The target was an alcohol dehydrogenase from the fruit fly Bactrocera latifrons, or possibly one domain of it. Its site comprised a β-strand, the loop leading into it, and the flanking helices.

Target sequence: MNINLIGLINTTLEAIPLMDKNKKGRGGVIVNIASVLGLEPAPPTAVYCASKFGVMGFSRSLGDPHYYEHTGIAVVTFCPGLTDTPLKNNIATKYTFDYSKEIGEKLNNSKTQKPEICGQHLAQVVELMDNGAIYISNQGTLTKVKPSVYWEPTY

Starting binder, a minibinder of 81 residues: MTEEFTFPVPDNVSPDRDVLLTMPDDDDGVNVALLFRAEDDRLRIRVFLSEDGDVDEYLPDDGDVTVEISDGVVRVRVERN

A model of the two together, with the target as the first chain:
Amino acid sequence: MNINLIGLINTTLEAIPLMDKNKKGRGGVIVNIASVLGLEPAPPTAVYCASKFGVMGFSRSLGDPHYYEHTGIAVVTFCPGLTDTPLKNNIATKYTFDYSKEIGEKLNNSKTQKPEICGQHLAQVVELMDNGAIYISNQGTLTKVKPSVYWEPTY
Amino acid sequence: MTEEFTFPVPDNVSPDRDVLLTMPDDDDGVNVALLFRAEDDRLRIRVFLSEDGDVDEYLPDDGDVTVEISDGVVRVRVERN
């Protein structure tokens, strides 16, 4: 499992008791930063993509209304698109196979957004405090999205 | 080692709630989360750092963590021996 995913999980779980209104906290909002690659697969970077899907699953599970009602903590997932950052400039280090480069050039040359715009969108998401919501920040636009539903538990 | 992380500054931290921002470190191996809490007309930041699955907590004034706020972002520098 990718250390980045485990690190996010463990830091979030360590912080929750500090935020829990039934303990020492005051309630609030957790924004887990994933990626658009947590919503759609990216063949050139399969391991990176798996990690971001893991963040999505963890964050959406914590975004259950029962947990919010109990703790006062809203949990929101924020998915940046390609942003002009050191990570984007090093995407080739995330290729799954040597031959992934043959299909990865389009991703590496894809259009980006400025980090400041992504930060402005993140600040808006914090203000909205919309428990369980998923947002995409891509190419200057902030969009609330609803993922596909393939199975609905009964009870 | 010296590591630097950048987060946007939340504009709406109030006395009756906290904000936690979490981000996987995309350079592998290190993960940072920032807990923002408004106290006494000041914004307090607690830093959670994860390496190898263990979590360490830092406050900006303990000497091993420095926090810089400018242009709508927070930069966290962690120095460890």

The binder's second strand paired with the target strand from Val29 to Ile33, while the rest of its sheet lay against the target's first helix. All structures and effects described here came from computation, and none was measured experimentally. Each design was made from, and compared with, the best one so far, called the template. Edits always refer to binder residues.

The first design carried S50K. Ser50, in the binder's fourth strand, rested against target Gly7. Predicted affinity decreased. Lysine kept that contact and added none, suggesting that a long, charged side chain had little to gain so close to the helix.

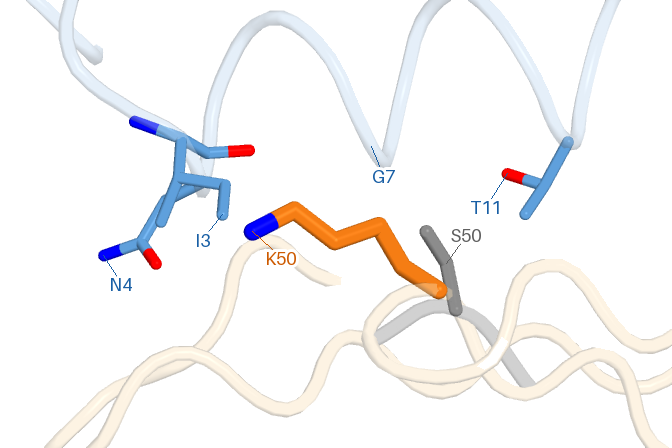
S50K near target Gly7 and Thr11, with the old side chain gray, the new one orange and target residues blue. Only one of the repeated predictions is pictured each time, with dashes for its possible hydrogen bonds; the description keeps to bonds found in a majority of the models.

G53K altered a loop glycine whose backbone hydrogen-bonded to target Asn10. Predicted affinity was essentially unchanged, and the template stayed. Lysine preserved the bond, which required no particular side chain.

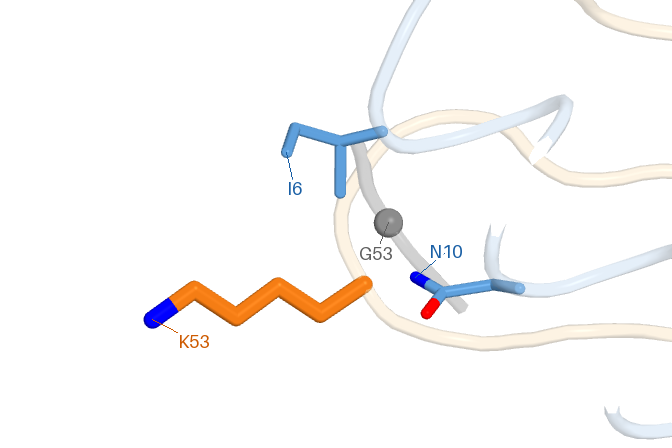
G53K beside target Ile6 and Asn10.

D26V/F48E combined two edits. Binder Asp26, in a loop, formed a salt bridge with target Lys52, touched Tyr48 and Leu87, and made a backbone hydrogen bond to Lys94. Binder Phe48 covered Thr11, Glu14, Ala15 and Leu18 on the target's first helix. The design was predicted to bind worse. Valine only grazed target Leu87, and glutamate scarcely reached Thr11. Losing either the charge pair or the aromatic cover could have been responsible.

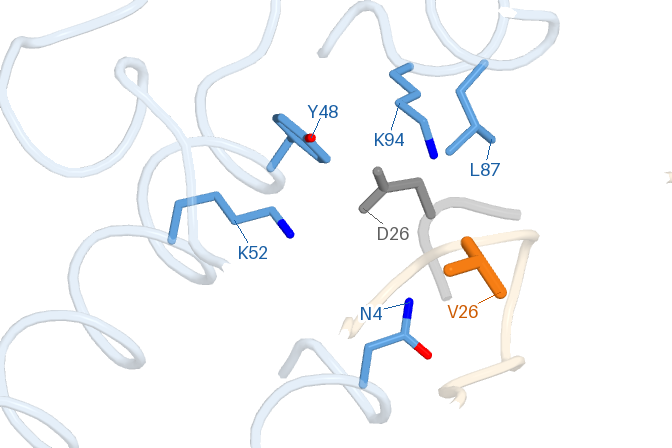
D26V among target Tyr48, Lys52, Leu87 and Lys94.

Next came L20A/E51M. Leu20, on the pairing strand, pointed toward target Thr12, Ala15, Met19 and Ile30, whereas Glu51 lay in a loop without lasting target contact. Predicted affinity increased, and this design became the template. Alanine retained the contacts with target Met19 and Ile30 and the backbone bonds to Val29 and Val31, while Met51 stayed clear of the target. A smaller side chain may have let the binder settle more comfortably, although this design alone could not separate the edits.

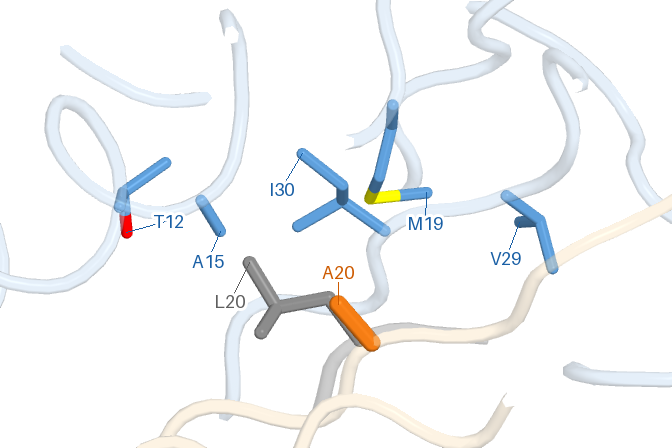
L20A facing target Thr12, Ala15, Met19 and Ile30.

A20L restored leucine where alanine touched target Met19 and Ile30, leaving Met51 in place. The result was predicted to bind worse. Leucine regained target Thr12 and Ala15, but across the interface binder Pro8 lost target Ala123 and binder Asn12 lost Val126. This comparison isolated a benefit of alanine: extra bulk apparently displaced the binder enough to cost contacts elsewhere.

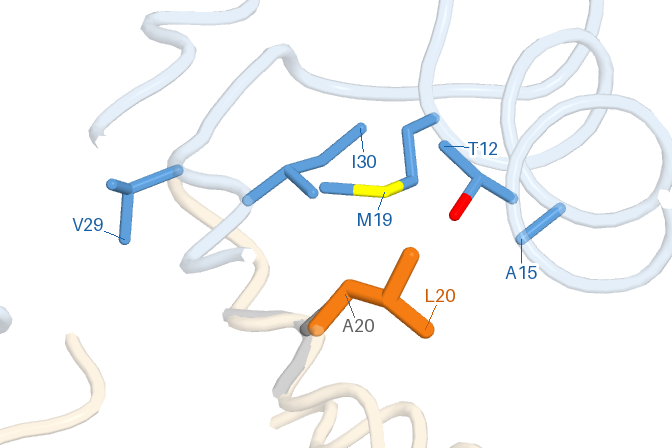
A20L with target Thr12, Ala15, Met19 and Ile30.

A20M placed a more flexible side chain at the same position, against target Met19 and Ile30. Again, predicted affinity decreased. Methionine reached target Ala15, but binder Ala33 and Phe48 lost their respective contacts with target Thr11 and Glu14. Flexibility seemed unable to compensate for size in this space.

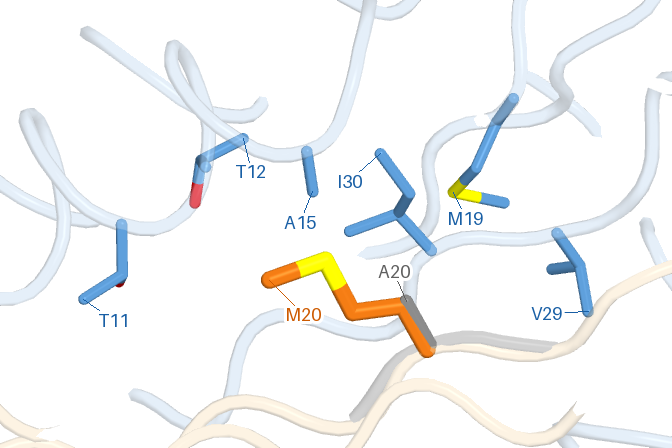
A20M near target Ala15, Met19 and Ile30.

S50N replaced the serine lying on target Gly7 with an amide. This design was predicted to bind worse than the template. Asparagine still touched Gly7, but the nearby hydrogen bond from binder Gly53 to target Asn10 disappeared. Since lysine had also been unfavorable, the close approach to the helix probably suited a small residue.

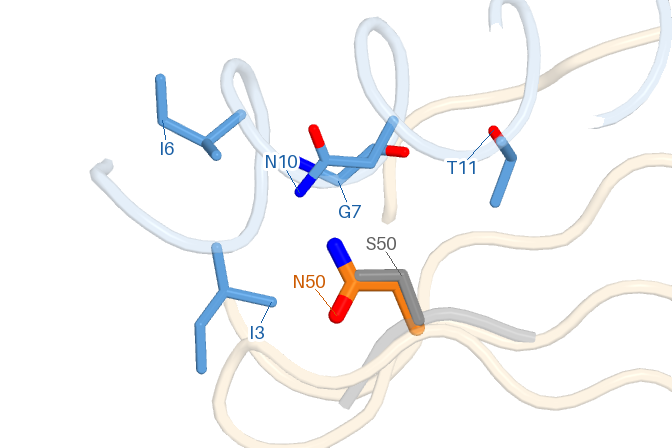
S50N beside target Gly7, Asn10 and Thr11.

R17K exchanged one basic residue for another in the loop before the pairing strand, where Arg17 leaned on target Met129. A decrease in predicted affinity followed. Lysine maintained that contact, though binder Pro8 lost target Ala123. The local contacts offered no clear explanation, but positive charge alone was evidently insufficient.

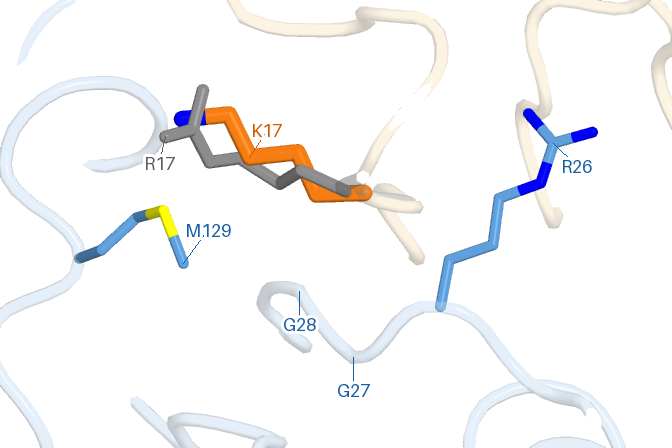
R17K near target Arg26 and Met129.

L21Y changed a residue on the opposite face of the pairing strand from Ala20. In the template, Leu21 touched only target Val31. The design was predicted to bind better and became the new template. Tyrosine gave up Val31 and lay against Leu122 and Val126 on a target helix, while binder Thr22 gained a contact with target Thr12. The ring probably spanned the gap to this hydrophobic patch more effectively than leucine.

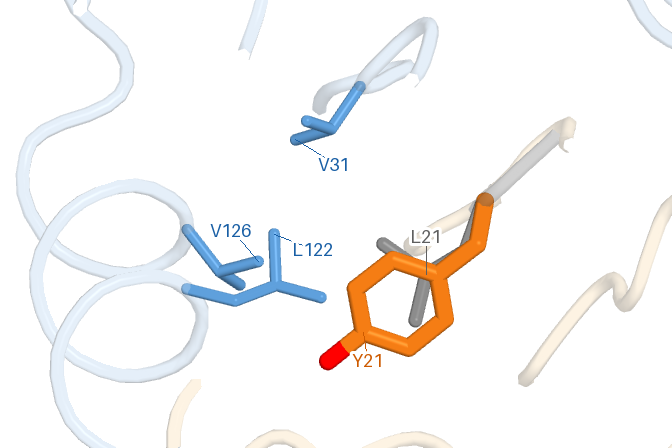
L21Y with target Val31, Leu122 and Val126.

P24A removed a proline near the end of the pairing strand, where it contacted target Asn4 and Leu8. Predicted affinity remained about the same, so proline was retained. Alanine touched only Asn4, and binder Asp26 lost target Leu87 and Lys94, but binder Asn31 picked up Leu8. These changes may have offset one another.

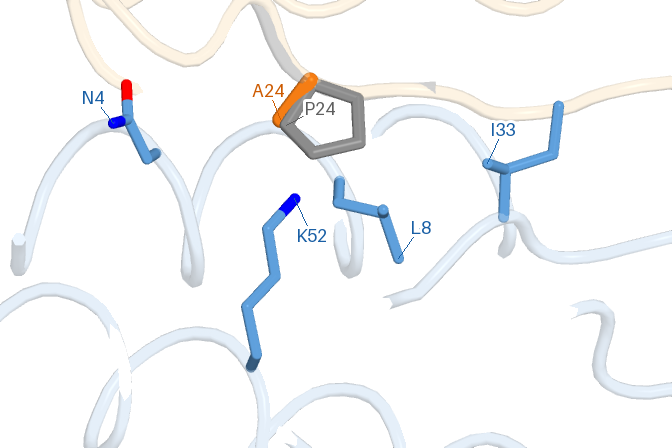
P24A near target Asn4 and Leu8.

F36P fell in the binder's third strand, at a phenylalanine with no persistent target contact. Predicted affinity decreased sharply, and the complex could no longer be modelled reliably. Proline lacks the amide hydrogen needed for sheet bonding, and it also removed a large side chain that may have supported the core. Damage to the binder's fold was the likely cause.

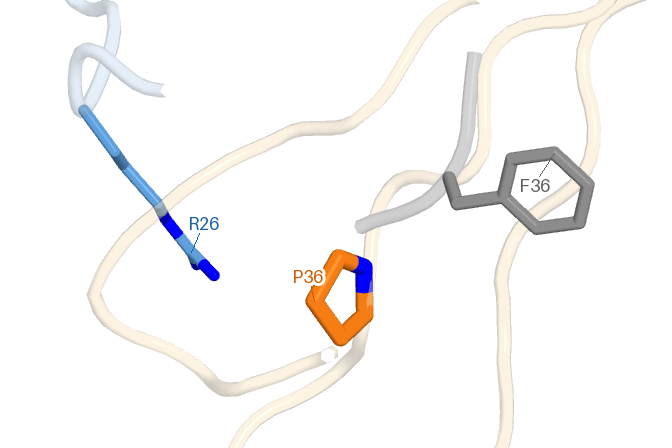
F36P, superimposed on the template's pose, with target Arg26.

In F7M/D25Y, the edits replaced Phe7, which rested on target Ile33 from the first strand, and Asp25, which only brushed target Asn4. The pair was predicted to bind worse. Methionine kept Ile33 and added target Leu122, while tyrosine found no stable partner. The contacts did not explain the decrease, and neither edit could be singled out.

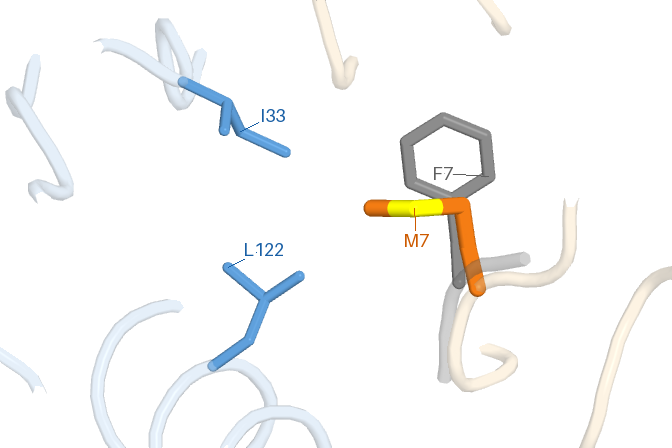
F7M beside target Ile33 and Leu122.

D18V/M23V altered both ends of the pairing strand. Asp18 touched target Met19 and Arg26 and formed backbone bonds with Gly27 and Val29, while Met23 lay on target Ile33. This design was predicted to bind far worse, and no dependable binding arrangement emerged. Two short, branched side chains may have disturbed the strand's fit, but their separate effects were unknown.

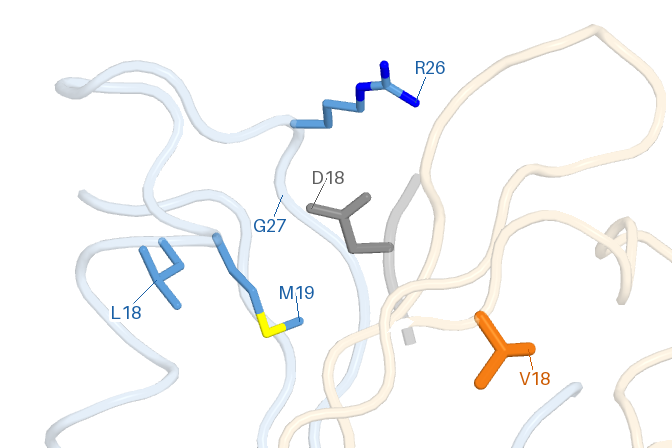
D18V, overlaid on the template's pose, with target Met19, Arg26 and Gly27.

D18G/A20L removed the aspartate side chain from target Met19 and Arg26 and enlarged the alanine facing Met19 and Ile30. Predicted affinity fell steeply. The backbone pairing survived and leucine reached target Ala15, but glycine touched neither of aspartate's side-chain partners. Binder Asn12 also lost target Val126 and Glu127, and binder Pro15 lost its bond to Arg26. Leucine had already been unfavorable here, and glycine plausibly added to the cost by loosening the start of the strand.

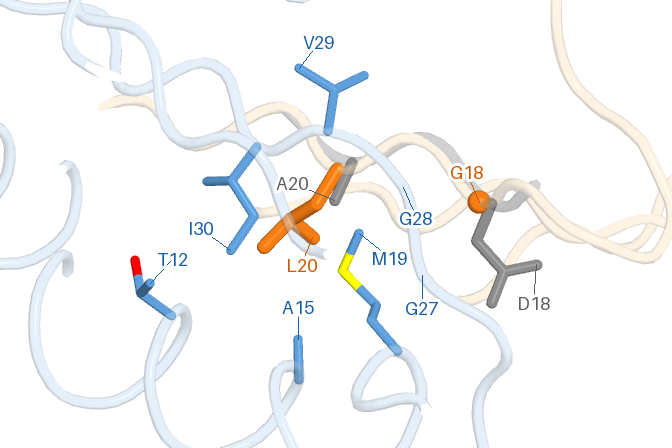
D18G/A20L near target Ala15, Met19, Gly27, Val29 and Ile30.

D16N/Y21T changed a loop aspartate that skimmed target Arg26, together with the tyrosine on target Leu122 and Val126. The decrease in predicted affinity was large. Asparagine remained at the margin of Arg26, whereas threonine left the helix and hardly reached target Val31. Given the earlier gain from tyrosine, loss of the ring was the likelier cause, although removing a negative charge near Arg26 could have contributed.

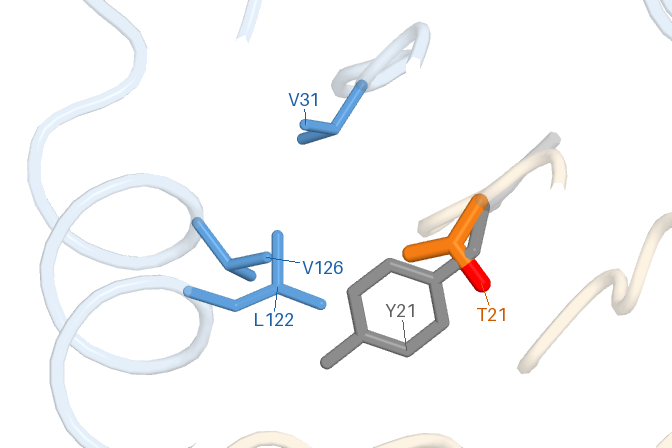
Y21T with target Val31, Leu122 and Val126.

D18V/R37S involved two neighbors of target Arg26. Binder Asp18 touched it and Met19, while binder Arg37, in the third strand, lay against it despite their like charges and hydrogen-bonded to the backbone of target Leu18. The design was predicted to bind worse. Valine preserved aspartate's contacts, but serine lost the Leu18 bond and most of the contact with Arg26. A new salt bridge from binder Glu39 to Arg26 apparently did not compensate. Neither edit was isolated, although the intact complex suggested that Val18 alone had not caused the collapse of D18V/M23V.

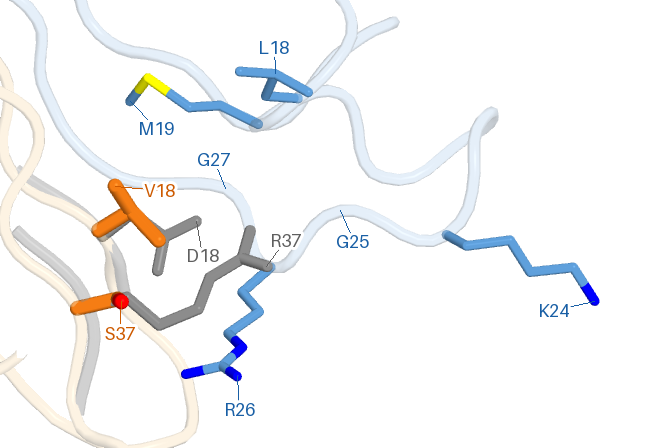
D18V/R37S around target Leu18, Met19 and Arg26.

The best design overall carried L20A/L21Y/E51M. Its interface was modelled with confidence, and it was predicted to bind far better than the starting binder.

Final sequence: MTEEFTFPVPDNVSPDRDVAYTMPDDDDGVNVALLFRAEDDRLRIRVFLSMDGDVDEYLPDDGDVTVEISDGVVRVRVERN

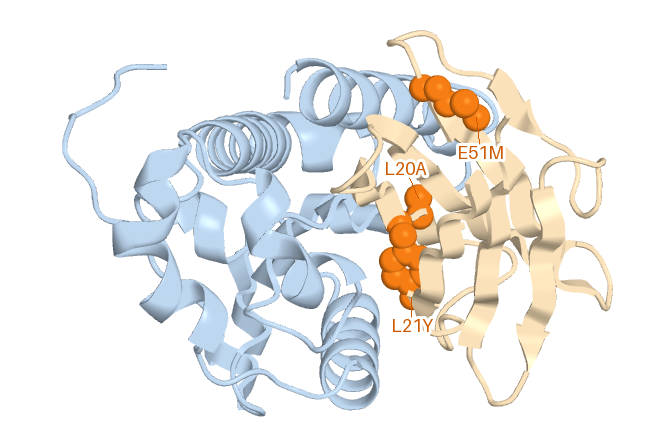
The final complex, with the target pale blue, the binder pale orange and the side chains that differ from the start as orange spheres.

For this target, the predictions favored a binder strand, positions 18 to 22, paired through its backbone with target Gly27 to Ile33. Its two faces had different needs: a small alanine at 20, toward target Met19 and Ile30, and a large aromatic tyrosine at 21, toward Leu122 and Val126. A small serine suited position 50 over target Gly7, and arginine was preferred to lysine at 17. Combined edits gave less direct support for keeping binder Asp26 near target Lys52, Phe48 on the first helix, Met23 on Ile33, and Asp18 and Arg37 around Arg26.

Positions 24 and 53 tolerated the edits tried, and Met51 had no demonstrated role. The predictions argued against added bulk at 20 or 50, against proline at 36 within the sheet, and probably against a short side chain at 21 or glycine at 18.